# Side-chain swaps in a nanobody designed against Q9YBD5

Target, the protein with UniProt accession Q9YBD5: MEGEGLLVRKIRSGVVIDHIPPGRAFTMLKALGLLPPRGYRWRIAVVINAESSKLGRKDILKIEGYKPRQRDLEVLGIIAPGATFNVIEDYKVVEKVKLKLPEESQGVLRCPNPTCITRKEREKAVSKMVLVSQDPPAYRCVYCGTTVMGDEIHDLISP

Starting binder, a nanobody (VHH) of 119 residues: EVQLVESGGGVVQPGGSLRLSCAASGFWFSEYAMSWVRQAPGKGPEWVSSIYSSRGRTMYADSVKGRFTISRDNSKNTLYLQMNSLRPEDTALYYCAKDTYSWQKHDRSSQGTLVTVSS

The predicted pose of the binder on its target:
């Protein structure tokens, strides 16, 4: 685990996300529903543009007391594939996951086409986006065929 | 509290131009894609245009492509819609929406701005 010289105190419990490509920490907070004002009740440490032997530069996100949800790995994998997701309990890493782009996203990643049937509130169709490229990341809607790639994917994550 | 306040509407003749503004507060404007939506009298909401938060990619409905230009100024938390070559069928209440997926809701906190295109 890179960053042994801690910029922020160790947390007793919660989540630490390390090796985040620079500039994506706030996008992660948005995707977790933790941006202010809604995120004000959480003890959050954000390190921007820290040195990284692995990446050259990185962001780090520490969220004290956060109980990770099943969908969190999917959401954060879309934003920062290759980053390290750590679950902390009693000051110890109890789970460590390397984030990756999901092969499919149902109900989490929405279709980029604003007029798609899955974007209409009353049509009941749940979005299904399938991965069509790793680099650059790209997803395609199974209903209308519209493709989204790169950082624009992040605007499509449902709250 | 999220607030979106539209302005810049009015009455114009066909072929005229208007520039709409949407002042945003209560959220991190720069982190969200934004949309313009319009609602003609007696009709449901119609998506007009969206602008992404990253790289500023824009999308337009076919009915306005080439005539309307969406833009944003993140330093002023303001979304814009430049409308050129206006037609009578552009007459509608115009409002902005936070993101590209919830544009059909009528109970948003914004009032919209009325655009009337008539001889």
């Amino acid at each position: 685990m890179e960053g042994e010289g801690l910029l922020v105190r160790k947390i007793r419990s919660g989540v630490v996300i390390d090796h985040i490509p620079p500039g994506r920490a706030f996008t992660m907070l948005k995707a977790l529903g933790l941006l202010p004002p809604r995120g004000y009740r959480w003890r959050i440490a954000v390190v921007i543009n820290a040195e990284s032997s692995k990446l050259g530069r990185k962001d780090i996100l520490k969220i004290e007391g956060y109980k990770p949800r099943q969908r969190d790995l999917e959401v954060l994998g879309i934003i920062a594939p290759g980053a390290t997701f750590n679950v902390i309990e009693d000051y110890k890493v109890v789970e460590k996951v390397k984030l990756k782009l999901p092969e499919e996203s149902q109900g989490v990643l929405r279709c980029p086409n604003p007029t798609c049937i899955t974007r209409k509130e009353r049509e009941k169709a749940v979005s299904k986006m399938v991965l069509v490229s790793q680099d650059p990341p790209a997803y395609r809607c199974v209903y209308c065929g519209t493709t989204v790639m790169g950082d624009e994917i992040h605007d499509l994550i449902s709250p | 509290e999220v607030q979106l306040v539209e302005s810049g509407g009015g009455v114009v003749q066909p072929g005229g131009s208007l520039r709409l503004s949407c002042a945003a507060s209560g959220f991190w404007f720069s982190e969200y894609a934004m949309s313009w939506v319009r609602q003609a009298p007696g009709k449901g909401p119609e998506w007009v245009s969206s602008i992404y938060s990253s790289r500023g990619r824009t999308m337009y409905a076919d009915s306005v492509k080439g005539r309307f230009t969406i833009s944003r100024d993140n330093s002023k938390n303001t979304l814009y819609l430049q409308m050129n070559s206006l037609r009578p069928e552009d007459t509608a209440l115009y409002y902005c929406a936070k993101d590209t997926y919830s544009w059909q809701k009528h109970d948003r906190s914004s009032q919209g701005t009325l655009v009337t295109v008539s001889s």

The site combines helices and loops. On the target, Phe26, Leu35 and Pro36 form a hydrophobic patch near Lys30, while Glu152 and Asp155 present an acidic helical surface. The target also offers a loop proline, Pro114, and the basic side chains of Arg110 and Arg119.

All structures and binding outcomes here are computed predictions, not measurements. Residues are numbered sequentially along each chain, without an antibody numbering scheme. Each variant is made from, and compared with, the working design, meaning the best design up to that point.

## 1. Arg55Ile

In predicted binding, the Arg55Ile variant underperforms the starting design. The binder's Arg55 has no stable contact with the target, and with isoleucine the complex cannot be placed with confidence. No lost contact explains the result, although a branched hydrocarbon may be a poor neighbour for the target's acidic Glu152. The starting sequence remains the working design.

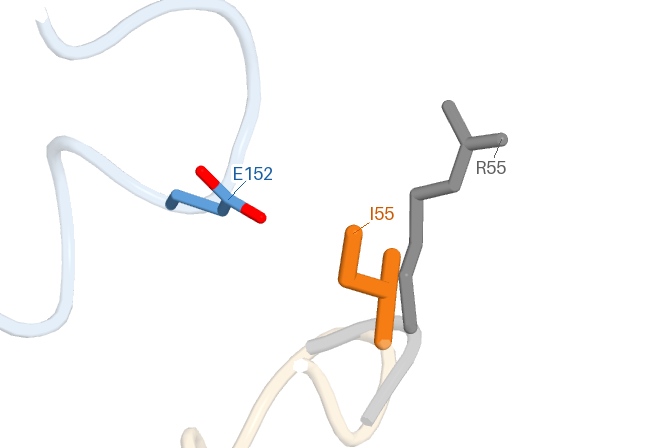
Arg55Ile near target Glu152, with the old side chain in gray, the new one in orange and the target in blue. Here and below, any dashes link polar atoms that lie close in one sampled model; the description keeps to bonds found in a majority of the models.

## 2. Tyr101Phe

Tyr101Phe gives a binder predicted to be on par with the working design. Tyr101 lies against target Arg110 and Arg119. Phenylalanine stays against Arg110, adds a backbone hydrogen bond to it, and exchanges Arg119 for the target's terminal stretch from Leu156 to Pro159.

Elsewhere, binder Glu31 and Ala33 gain hydrogen bonds, while binder Gln104 loses one and Trp28 leaves target Pro36. The gains and losses appear to cancel, and the swap is not kept.

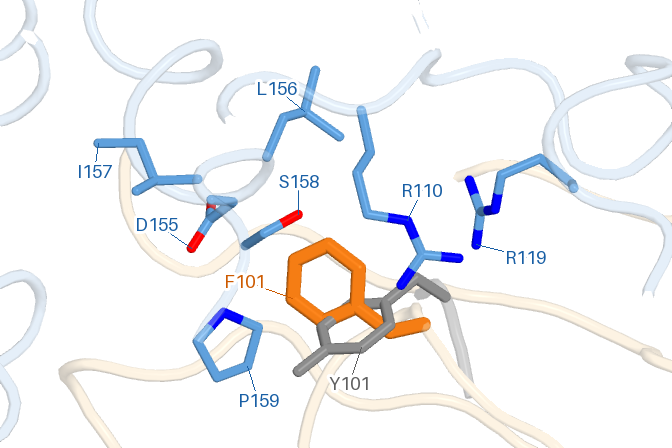
Tyr101Phe with target Arg110, Arg119 and Asp155 through Pro159.

## 3. Arg55Ser

The Arg55Ser variant is modelled to associate with the target more readily than the working design. Where arginine has no steady partner, serine sits against target Glu152 and hydrogen bonds to it. Binder Glu31 also gains a hydrogen bond to target Thr27, while Gln104 loses its bond to the backbone of target Glu121.

Charge alone would recommend arginine beside a glutamate, but a short hydroxyl side chain seems to fit the space better. Ser55 enters the working design.

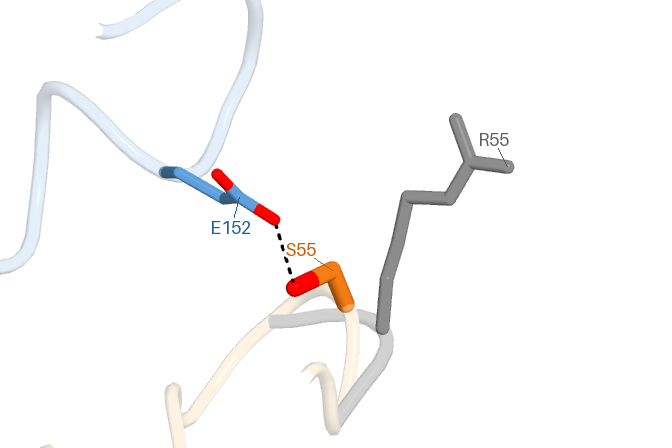
Arg55Ser beside target Glu152.

## 4. Trp28Thr

With Trp28Thr, the nanobody is predicted to bind far less readily. Trp28 covers the target's hydrophobic patch of Phe26, Leu35 and Pro36, and the threonine variant yields no reliable bound structure. A small, partly polar side chain probably cannot replace the broad surface of the indole ring. Trp28 stays.

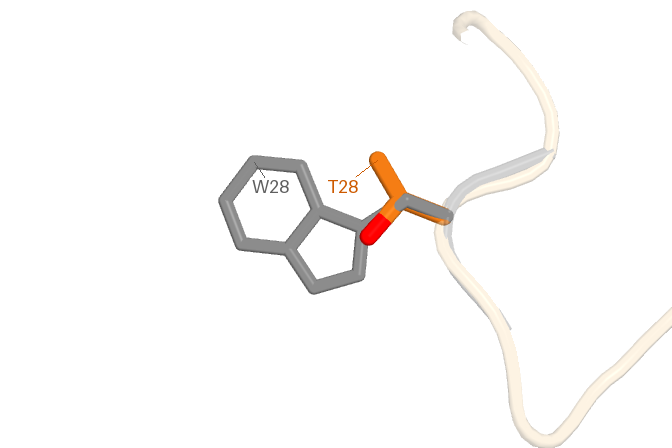
Trp28Thr with the old binder laid onto the new pose, where no target residue is near enough to be drawn.

## 5. Gln104Tyr

Once Gln104Tyr is in the sequence, predicted affinity is essentially unchanged. Gln104 rests against target Lys120, whereas tyrosine only grazes target Arg119. Binder Ser54 and Tyr101 gain hydrogen bonds to the target backbone at Glu152 and Ala125, respectively. In exchange, binder Glu31 loses its bond to target Thr27, and Tyr52 its packing against target Asp155.

The larger ring appears to find little to cover here, and the swap is set aside.

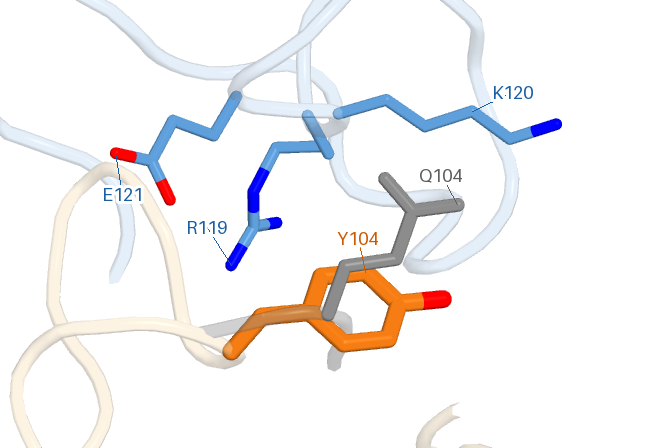
Gln104Tyr with target Arg119, Lys120 and Glu121.

## 6. Tyr32Trp

The computed binding of the Tyr32Trp variant parallels that of the working design. Both rings lie against target Lys30, and tryptophan also reaches target Pro159. Binder Trp47 gains contact with target Thr115 and Ser54 forms hydrogen bonds to target Asp155, but Trp28 loses target Pro36.

Either aromatic residue seems adequate beside the lysine, and the added contacts bring no clear benefit. The working design keeps Tyr32.

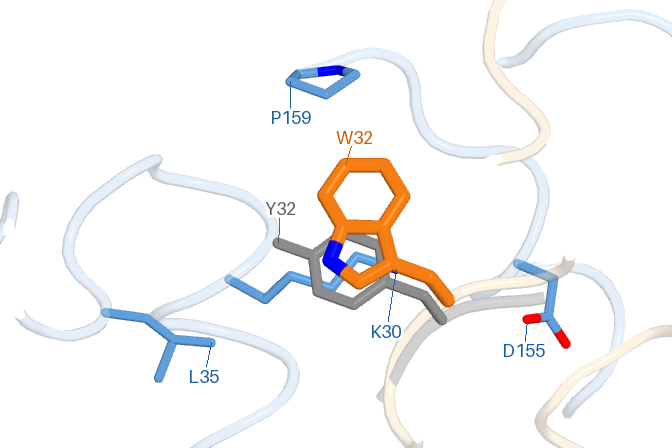
Tyr32Trp with target Lys30, Leu35, Asp155 and Pro159.

## 7. Gln104Glu

Gln104Glu gives a binder predicted to be slightly tighter than the working design. Glutamate preserves the packing against target Lys120 and adds a hydrogen bond to the backbone of target Glu121. It has nearly the shape of glutamine, and its negative charge may suit a target segment that includes Arg119, Lys120 and Arg122. Glu104 is carried forward.

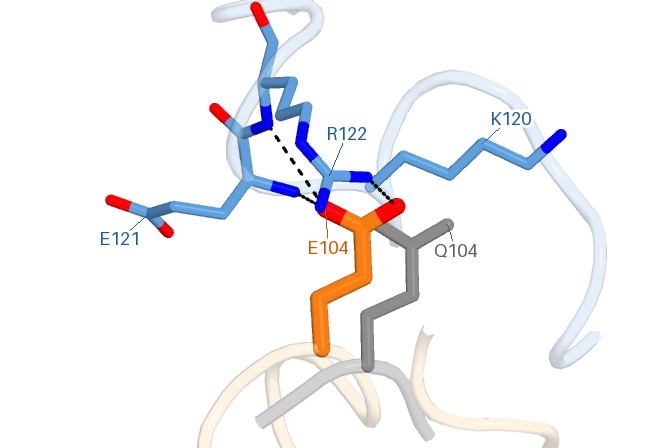
Gln104Glu with target Lys120, Glu121 and Arg122.

## 8. Ser53Thr

The Ser53Thr variant is expected to associate far less readily than the working design. Ser53 hydrogen bonds to target Asp155 through both its backbone and its side chain. Threonine retains a hydroxyl, yet no dependable arrangement of the complex emerges. Its extra methyl group may crowd the aspartate or turn the hydroxyl away, which would mean that this position has little room to spare. Ser53 is retained.

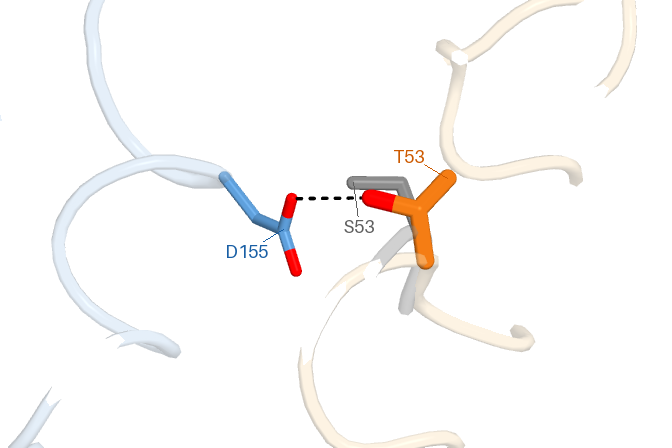
Ser53Thr beside target Asp155.

## 9. Glu31Arg

Carrying Glu31Arg, the nanobody is modelled to bind much less readily. In the working design, Glu31 makes a backbone hydrogen bond to target Lys30 and leans on target Leu35. With arginine, the binder's position on the target becomes uncertain. The swap reverses the charge next to Lys30, so repulsion is a plausible cause, as is the added length. The swap is dropped.

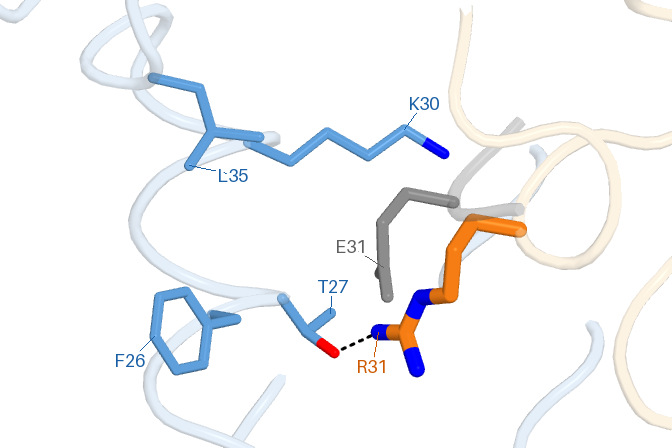
Glu31Arg with target Phe26, Thr27, Lys30 and Leu35.

## 10. Thr100Phe

Once Thr100Phe is in place, predicted affinity is far higher. Thr100 engages the target through backbone hydrogen bonds to Arg110 and Arg119. Phenylalanine keeps the bond to Arg119 and packs against target Pro112, Asp155 and Leu156. The ring probably fills a largely nonpolar space that threonine leaves open.

The surrounding interface shifts too. Binder Ala33 gains a backbone hydrogen bond to target Asp155, Arg57 bonds to the backbone of target Thr147, and Met59 meets target Pro112. Binder Asp99 loses a salt bridge to target Arg110, and binder Glu31 and Glu104 no longer rest on target Leu35 and Lys120, respectively. Phe100 joins the working design.

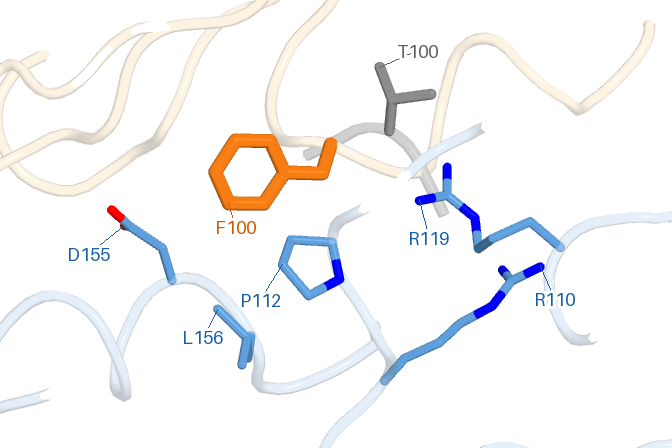
Thr100Phe with target Arg110, Pro112, Arg119, Asp155 and Leu156.

## 11. Tyr52Leu

In computed binding, the Tyr52Leu variant falls far short of the working design. Tyr52 lies across target Val148, Glu152 and Asp155, and the leucine variant has no trustworthy docked structure. Leucine is hydrophobic but shorter and branched, so the flat ring and polar tip of tyrosine may better match this partly acidic surface. Tyr52 stays.

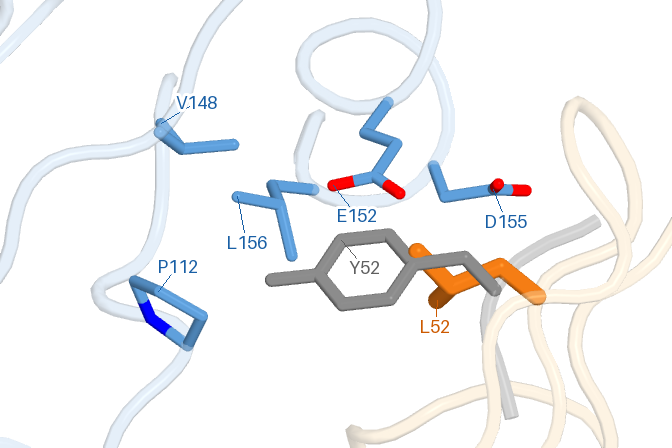
Tyr52Leu with target Pro112, Val148, Glu152, Asp155 and Leu156.

## 12. Glu104Ala

Glu104Ala gives a binder predicted to be looser than the working design. With Phe100 present, Glu104 forms salt bridges to target Arg110 and Arg119, whereas alanine makes no lasting contact. Binder Arg57 trades its bond to the backbone of target Thr147 for packing against target Glu152, and binder Glu1 meets target Pro37.

Loss of the charge pairing is the simplest explanation, consistent with the small advantage of glutamate over glutamine. Glu104 is retained.

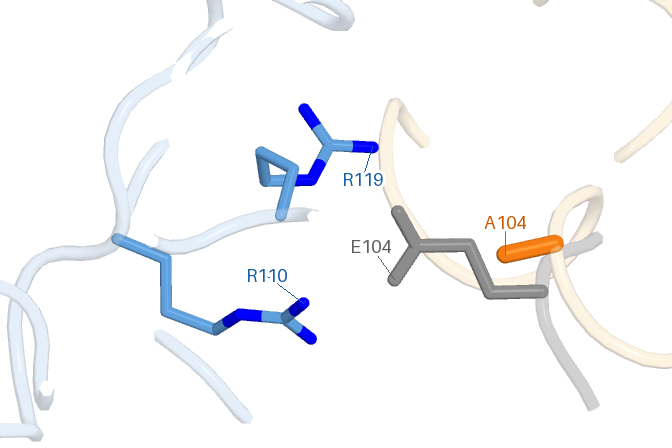
Glu104Ala with target Arg110 and Arg119.

## 13. Trp28Tyr

The Trp28Tyr variant is modelled to associate about as readily as the working design. Tyrosine still covers target Leu35 and Pro36 but no longer reaches Phe26. Binder Glu1 and Glu31 gain packing against target Pro37 and Lys30, respectively, while Ala33 loses its backbone bond to target Asp155.

A smaller aromatic ring seems to cover enough of the patch. It offers no clear advantage, and the working design keeps Trp28.

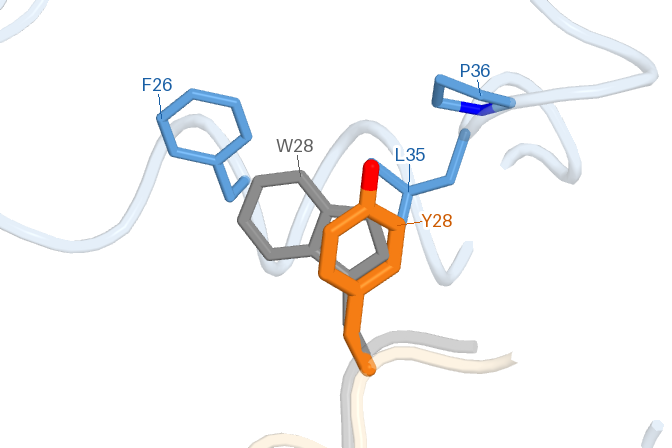
Trp28Tyr with target Phe26, Leu35 and Pro36.

## 14. Trp28Val

With Trp28Val, the prediction is that the nanobody probably binds less readily. Valine keeps none of tryptophan's steady contacts with target Phe26, Leu35 and Pro36. Binder Glu31 gains packing against target Lys30 and Glu104 a salt bridge to target Arg122, but binder Lys105 comes close to the like charge of target Arg110.

Read alongside threonine and tyrosine, this less certain result suggests that position 28 needs the reach of a ring as well as nonpolar character. The swap is not kept.

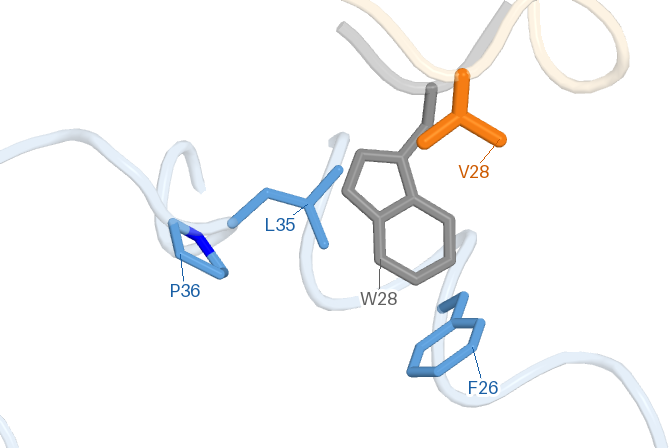
Trp28Val with target Phe26, Leu35 and Pro36.

## The final design and the target's preferences

The best design of the series is Arg55Ser + Thr100Phe + Gln104Glu. It is predicted to bind far better than the starting design, and its interface is modelled with confidence.

Final sequence: EVQLVESGGGVVQPGGSLRLSCAASGFWFSEYAMSWVRQAPGKGPEWVSSIYSSSGRTMYADSVKGRFTISRDNSKNTLYLQMNSLRPEDTALYYCAKDFYSWEKHDRSSQGTLVTVSS

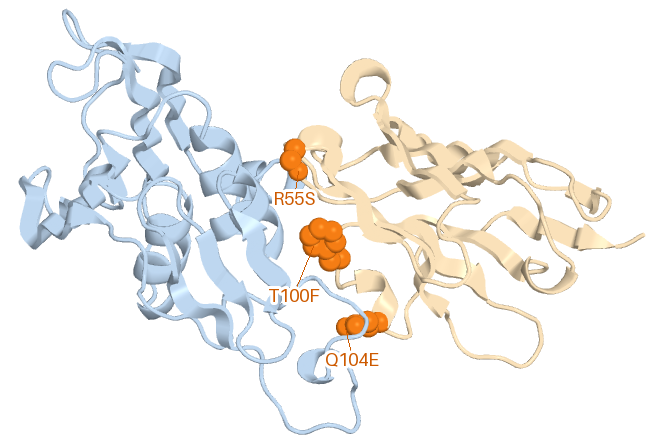
The whole final complex, with the target in pale blue, the binder in pale orange and the side chains that differ from the start as orange spheres.

The predictions favor aromatic side chains at three binder positions. Phenylalanine at 100, the largest single gain, covers target Pro112 and Leu156. Tyrosine at 52 spans target Val148, Glu152 and Asp155, and tryptophan or tyrosine at 28 covers the patch around target Leu35 and Pro36.

They also favor closely fitted polar groups. Serines at binder positions 53 and 55 hydrogen bond to target Asp155 and Glu152, respectively. Glutamate suits position 31, near target Thr27 and Lys30, and position 104, opposite target Arg110 and Arg119. Binder positions 32 and 101 each tolerate the alternative ring tried, without clear gain.

The changes to avoid, according to the predictions, are small side chains at 28, leucine at 52, the β-branched residues threonine at 53 and isoleucine at 55, arginine at 31, and trimming Glu104 to alanine.